The target is a phytochelatin synthase family protein from Mesorhizobium sp., possibly a single domain of it, and the binder is a nanobody. All structures and binding effects described here come from computation, not from measurement.

Target sequence: MNLGVKAEFHHADTIDVSKLRQLIKDTLADPSKRLIINYTRQAIGQNGAGHVSPIGAYDAETDRALVLDVAKYKYPPVWMTLADLYRAINTIDSSSNKARGIIVVTK

Starting nanobody: DVQLVESGGGVVQPGGSLRLSCVASGYPVSLLIVGWYRQAPGKEREKVAHINPFGGIDYADSAKGRFTISRDESKNTVYLQMNSLRPEDTAAYYCRADDVLEDEDYWGQGTLVTVSS

A model of the two together, with the target as the first chain:
């Protein structure tokens, strides 16, 4: 069912850091778009396996994205370099046997 | 707003099977973390299974090997296939959907599952 919402799925094994940067920058510049990532918590030094979070901001001077952990009271928002973010999403999710990734949502 | 309606509960003997359905409206289930929780009388609500937008699935230990979560995007529905049911699976089963973009979660009203000989 398409309730006026479009989604572009990008599994991490189909993109590189350059493409990831482009997707993040373009998405955050467009108020009609939102961005969700699927990543391993271990890549940011947290306990646990895979997690799903939105990206709230991008800082061009440090090449970092702000990952908003929606388990509100467990972990604060985390600034990750795009290199680290890419490594966190370019991991295999054993439950699906697919690389993790990013979804661009357009309303 | 997202609305969730569960169905498929009932009374079944040990070893039996049931399929629960959670029909969503208002937003695509493919963009939500959707799962099943259950609550037996006098106990806390506990996770049974989730499926996320990327197809990743997480099962509680009590469900592994017996229950299968799946999603049908064309019907905007998430299912829980429950096999080899035991009396300890008796509970109200609730569908939960989590919209990480809006930081909102939604719950259905629940469907009762009774496993008794």
């Amino acid at each position: 069912m398409n309730l006026g919402v479009k989604a572009e799925f990008h599994h991490a094994d189909t993109i590189d850091v350059s493409k990831l940067r482009q997707l993040i920058k373009d998405t955050l510049a467009d108020p009609s778009k939102r961005l969700i990532i699927n990543y391993t918590r271990q890549a940011i030094g947290q306990n646990g396996a895979g997690h799903v979070s939105p990206i709230g901001a991008y800082d061009a001077e440090t090449d970092r994205a702000l990952v908003l952990d929606v388990a509100k009271y467990k972990y604060p928002p985390v600034w990750m370099t795009l290199a680290d973010l890419y490594r966190a999403i370019n991991t295999i999710d054993s439950s699906s046997n697919k690389a993790r990734g990013i979804i661009v949502v357009t309303k | 707003d997202v609305q969730l309606v569960e169905s498929g509960g009932g009374v079944v003997q040990p070893g039996g099977s049931l399929r629960l359905s959670c029909v969503a409206s208002g937003y695509p289930v493919s963009l939500l973390i959707v799962g099943w929780y259950r609550q037996a009388p006098g106990k806390e609500r506990e996770k049974v299974a989730h499926i996320n937008p990327f197809g990743g699935i997480d099962y509680a230990d009590s469900a592994k090997g017996r229950f299968t979560i799946s999603r049908d995007e064309s019907k905007n529905t998430v299912y829980l296939q429950m096999n080899s049911l035991r009396p300890e699976d008796t509970a109200a089963y609730y569908c939960r959907a989590d919209d990480v973009l809006e930081d909102e979660d939604y719950w259905g009203q629940g469907t009762l599952v009774t496993v008794s000989s």

The site is a set of target strands bearing F9, R34, I36, V52, I103 and V105, bordered by loops that include L3, V5, K72, D93, S95 and K98. Numbering is sequential along each chain, with no antibody scheme. Each mutant is a variant of the running best nanobody, and its mutations carry forward only if it improves on that design.

P53V replaces a CDR2 proline that just grazes target F9 and I103. The mutant is predicted to bind far more weakly. No reliable pose emerges, and with so little contact to lose, proline may matter mainly for loop shape.

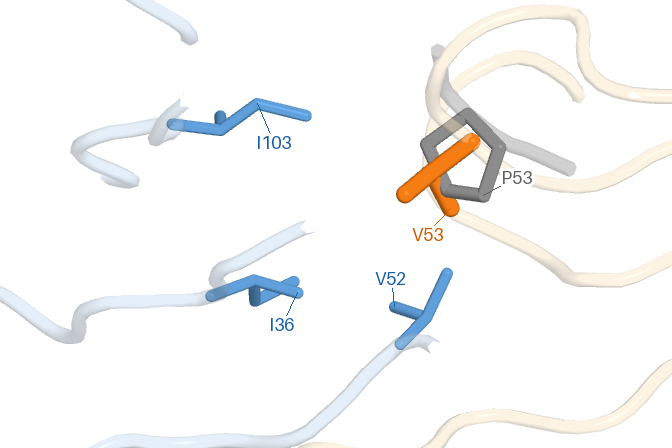
P53V beside target I36, V52 and I103, with the old side chain gray, the new one orange and target residues blue. Throughout, dashed lines are the polar contacts of just the one model drawn; the description keeps to bonds found in a majority of the models.

V100I and E102W change CDR3, where the valine packs against target I36, V52 and V70 and the glutamate forms a salt bridge with target R34. The pair is computed to be unfavorable. Isoleucine keeps the valine's partners, while tryptophan lies against target R34 and K107. The lost charge pairing may be the cost, though neither mutation is isolated.

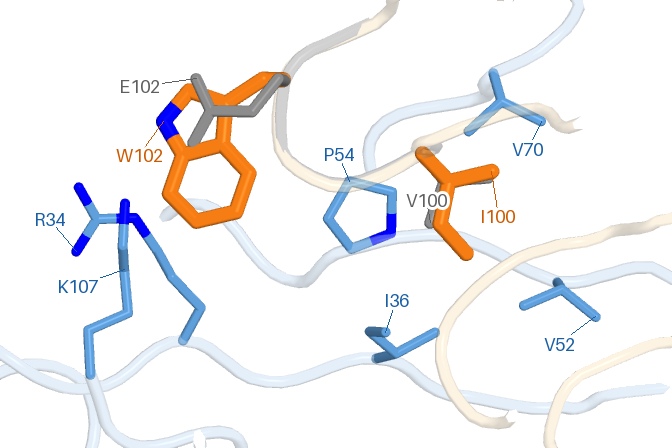
V100I and E102W with target R34, I36, V52, V70 and K107.

N52L and P53I alter the CDR2 asparagine resting on target V52 and the proline beside it. The modelled interaction gets much weaker, with no dependable pose. Since replacing the proline alone does the same, its loss is the likelier cause.

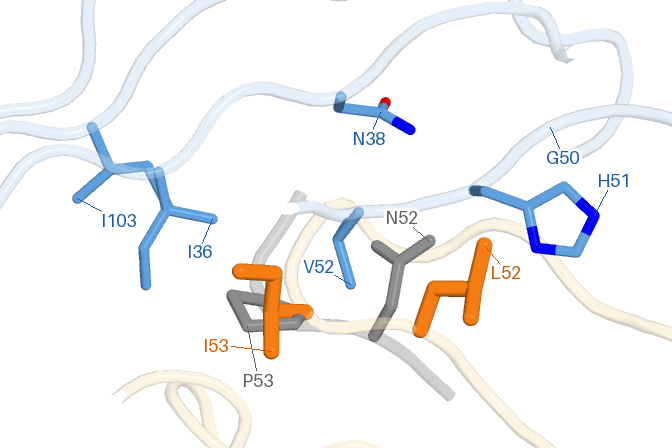
N52L and P53I near target I36, N38, V52 and I103.

P28L changes a CDR1 proline lying on target L3 and V5, and F54V a CDR2 ring set among target I36, I37, N38, V52 and G101 to I103. Predicted binding is far weaker, and the pose is uncertain. Either a reshaped CDR1 or the loss of the broad ring could be responsible.

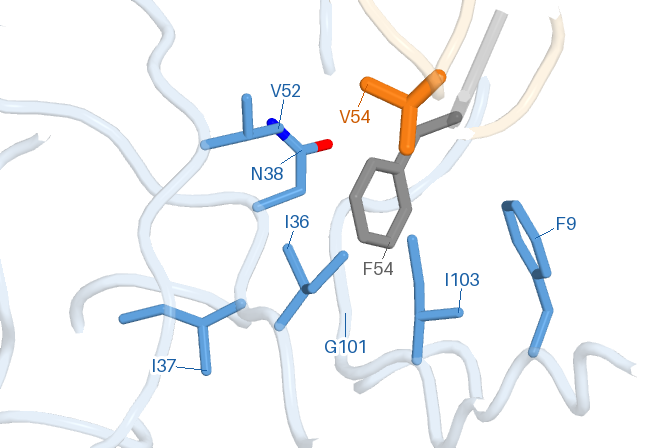
F54V among target I36, N38, V52 and I103.

G56Y replaces a CDR2 glycine that skims target D93, S95 and S96. It comes with L101S in CDR3, where leucine covers target R34, I36 and V105 and its backbone hydrogen-bonds to R34. The mutant is predicted to bind more weakly. Tyrosine meets target D93 and hydrogen-bonds to the backbone of K98 and A99, but serine loses V105 and the R34 bond, and binder I57 loses its bond to target S95. The new polar contacts apparently fail to repay these losses.

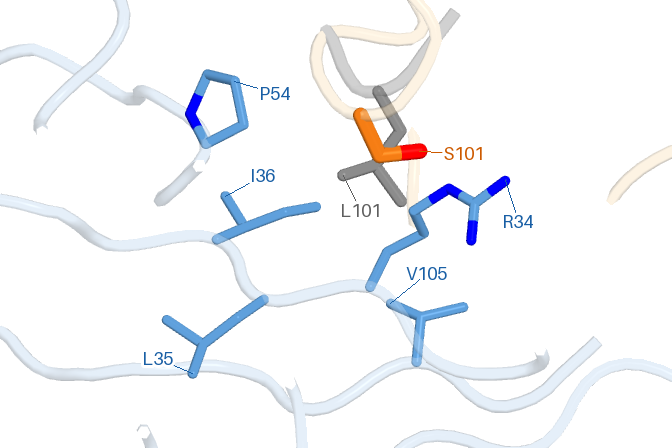
L101S with target R34, I36 and V105.

P28N changes only the proline on target L3 and V5. It is computed to be unfavorable. Asparagine retains L3 but leaves target V5, which binder L31 now touches. A rigid, nonpolar ring probably suits this greasy patch better than an amide.

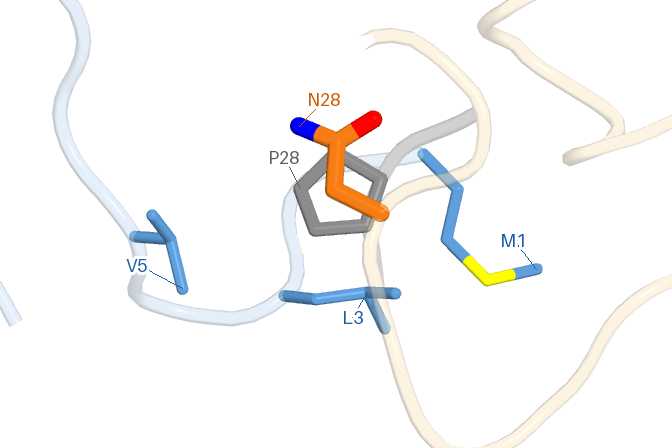
P28N next to target M1, L3 and V5.

V100I and L101G alter the CDR3 pair that spans target R34, I36, V52, V70 and V105. The modelled interaction gets weaker. Isoleucine loses V70 and glycine makes almost no contact. Target R34 gains hydrogen bonds from binder Y27 and the I100 backbone, plus a salt bridge with binder D99, yet these seem a poor substitute for hydrophobic packing.

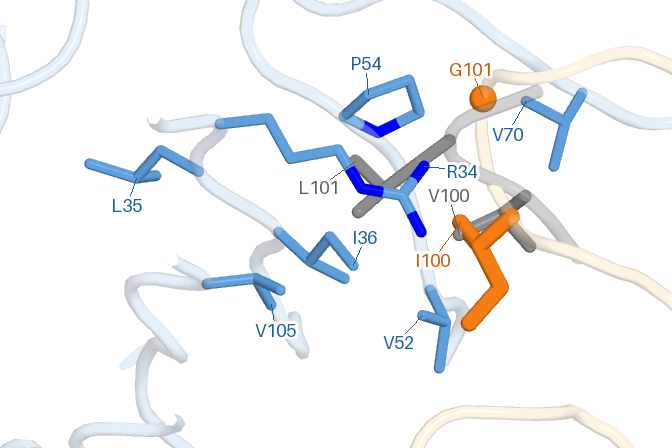
V100I and L101G with target R34, I36, V52, V70 and V105.

I57Q changes a CDR2 residue whose backbone hydrogen-bonds to target S95. Predicted binding is essentially unchanged. Glutamine keeps the bond, as suits a contact made by the main chain.

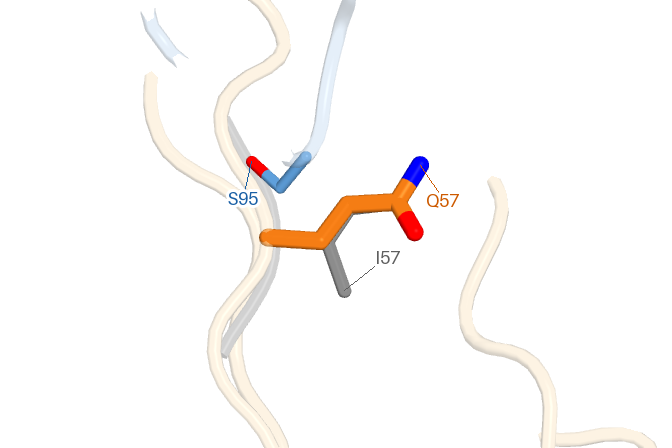
I57Q beside target S95.

G26T replaces a CDR1 glycine brushing target L3, and N52L the asparagine on target V52. This mutant is predicted to bind more tightly and becomes the running best. Threonine still hardly meets L3, while leucine gives V52 a nonpolar partner. Binder L31 gains target I103, and binder F54 shifts from target I36, I37 and V52 toward F9 and H10. Leucine is the more plausible contributor, though it is not tested alone.

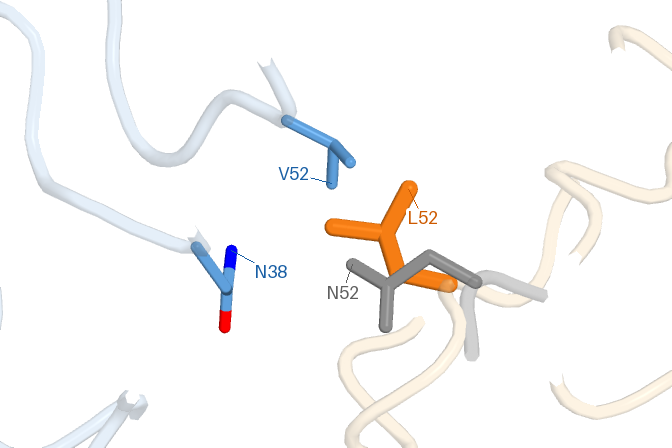
N52L with target N38 and V52.

I57T changes the residue bonded to target S95, and L101G the leucine over target R34, I36 and V105. The combination is computed to be strongly unfavorable. Threonine preserves the backbone bond, but glycine gives up the packing, and binder V100 loses target P54 and V70. Polar contacts again gather around target R34, apparently without making up for the missing leucine.

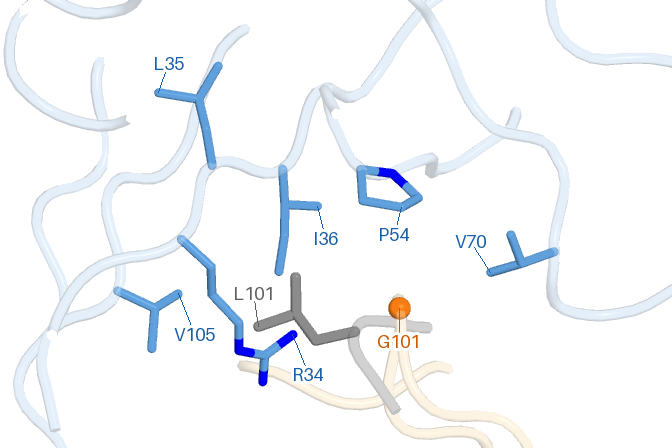
L101G near target R34, I36, P54, V70 and V105.

I57H replaces the isoleucine whose backbone bonds to target S95. The modelled interaction gets stronger, and histidine joins the running best. It keeps the bond and also packs against S95, an added contact that glutamine does not make and that likely explains the gain.

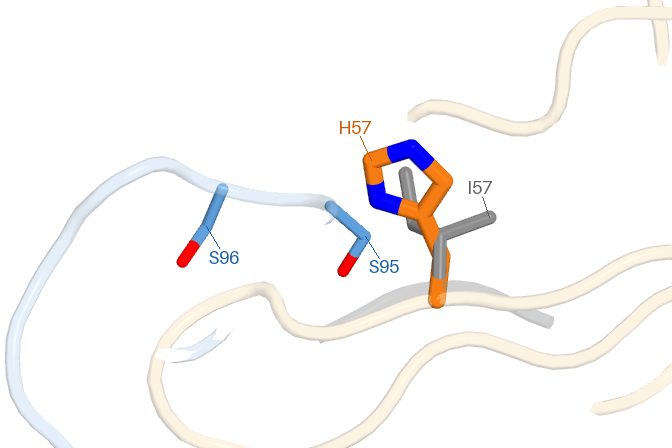
I57H beside target S95 and S96.

L52D and H57T replace the leucine on target V52 and the histidine on target S95. The mutant is predicted to bind more weakly. Aspartate still touches V52 but brings a negative charge near target D93, and threonine keeps only the backbone bond. Binder F54 slips back toward target I36, and binder L31 loses target F9. Repulsion and reduced packing may both contribute.

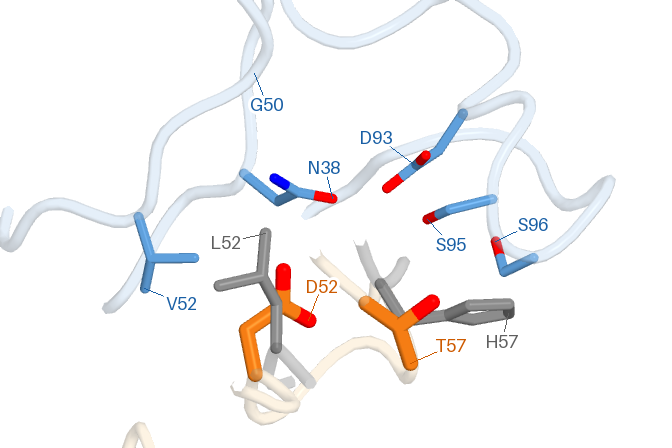
L52D and H57T with target V52, D93 and S95.

L101H swaps the leucine covering target R34, I36 and V105. The change is computed to be unfavorable. Histidine keeps R34 and I36, adds target P54 and hydrogen-bonds to the backbone of target L35, but misses V105. Like serine and glycine, it seems unable to supply leucine's nonpolar cover.

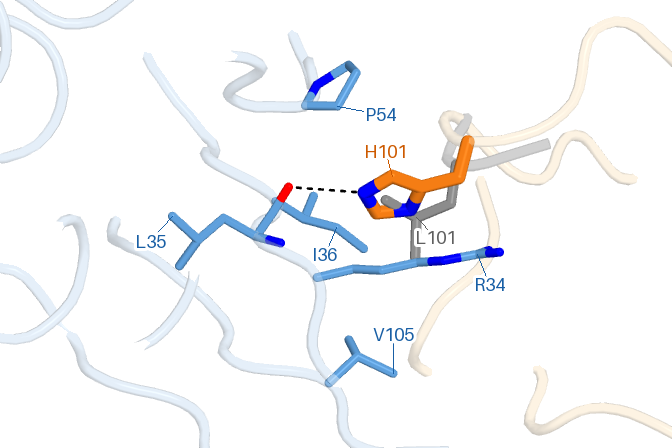
L101H among target R34, L35, I36, P54 and V105.

V100Y enlarges the valine nestled among target I36, V52, P54 and V70. The modelled interaction gets much weaker. Tyrosine loses V52, and farther off, binder L31 leaves target F9 and I103 while binder F54 leaves target H10. The ring is probably too bulky here and unseats the other loops.

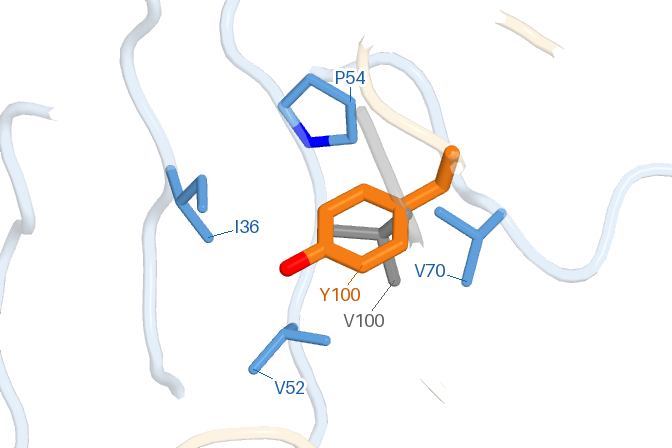
V100Y among target I36, V52, P54 and V70.

S30R replaces a CDR1 serine that grazes target F9, and G55D a CDR2 glycine that skims target S95 and S96. The mutant is predicted to bind more tightly and takes over as the running best. Arginine packs against F9, and aspartate forms a salt bridge with target K98. Binder H57 adds a hydrogen bond to the target S95 backbone, and binder D105 pairs with target K72. Both mutations plausibly help by engaging the rim of the site, but their shares cannot be separated.

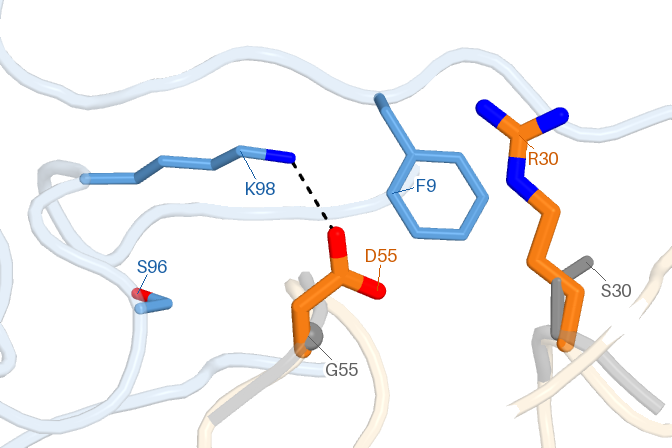
S30R and G55D with target F9, S96 and K98.

T26I and G56R change residues in faint contact with the target, the threonine at L3 and the glycine at D93, S95 and S96. They are computed to be strongly unfavorable. Isoleucine adds little. Arginine packs against target G50 and forms a salt bridge with target D93, but sits near the like charge of target R100, and binder V100 loses target V52 and P54. As with tyrosine, a large side chain at 56 may disturb the fit.

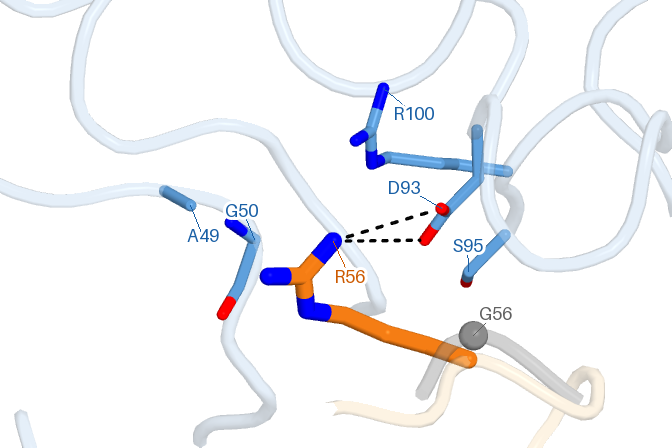
G56R near target G50, D93 and R100.

P28S replaces the proline on target N2, L3 and V5, and R30F the arginine on target F9. The mutant is predicted to bind far more weakly. Serine only brushes L3, phenylalanine scarcely reaches F9, and the salt bridge from binder D105 to target K72 disappears. Loosened CDR1 packing is the likely cause, consistent with P28N.

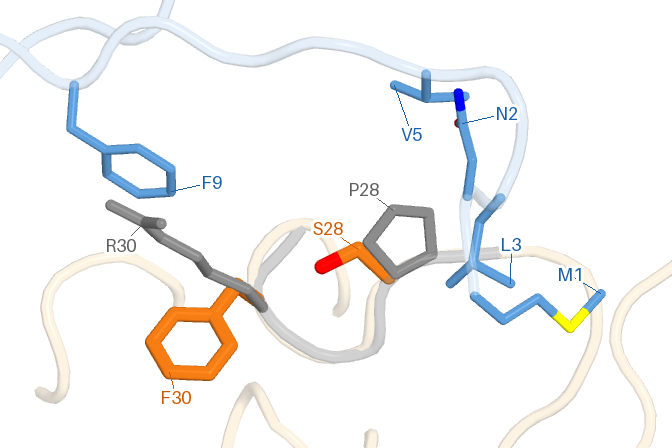
P28S and R30F with target N2, L3, V5 and F9.

F54V shrinks the ring lying against target F9, H10, H11, N38 and G101 to I103, while D105A removes the CDR3 aspartate paired with target K72. The modelled interaction gets much weaker. Valine keeps only F9, N38 and I103, alanine has no lasting contact, and binder L31 loses target I103. The lost packing and the lost salt bridge could each matter.

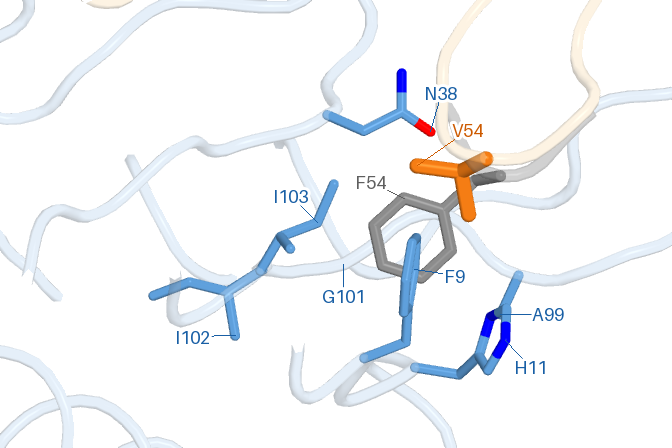
F54V among target F9, H11, N38 and I103.

The best design overall carries G26T, S30R, N52L, G55D and I57H. It has a confidently modelled interface and is predicted to bind far more tightly than the starting nanobody.

Final nanobody: DVQLVESGGGVVQPGGSLRLSCVASTYPVRLLIVGWYRQAPGKEREKVAHILPFDGHDYADSAKGRFTISRDESKNTVYLQMNSLRPEDTAAYYCRADDVLEDEDYWGQGTLVTVSS

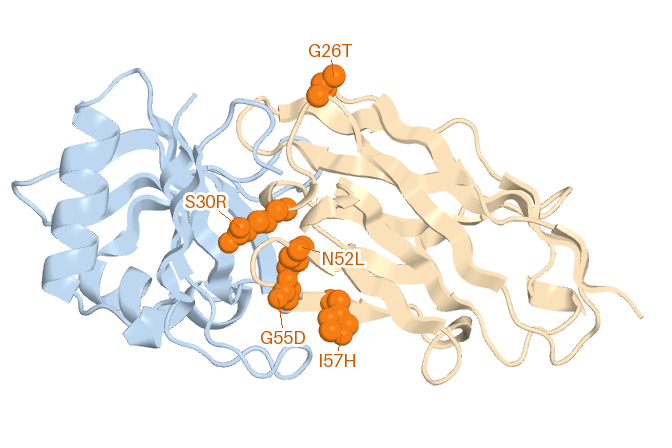
The whole final complex, with the target pale blue, the binder pale orange and side chains that differ from the start as orange spheres.

The predictions favor a binder that covers this target's strands with well-fitted nonpolar side chains: a compact valine at 100 against target I36, V52 and V70, leucine at 101 reaching target V105, leucine at 52 on target V52, and leucine at 31 with phenylalanine at 54 around target F9 and I103. They favor proline at binder 28, on target L3 and V5, and at binder 53, probably for loop shape. At the rim, they favor binder H57 on target S95, R30 on target F9, and D55 and D105 opposite target K98 and K72. Support for positions 30, 52, 54, 55 and 105 comes only from paired mutations, and L31 is judged from its contacts alone.

The predictions disfavor replacing either proline, placing a bulky ring at binder 100, or putting a small or polar residue at 101. Less certainly, they argue against large side chains at 56 and a negative charge at 52, near target D93. Mutants that gain polar contacts while giving up hydrophobic packing are repeatedly predicted to bind more weakly.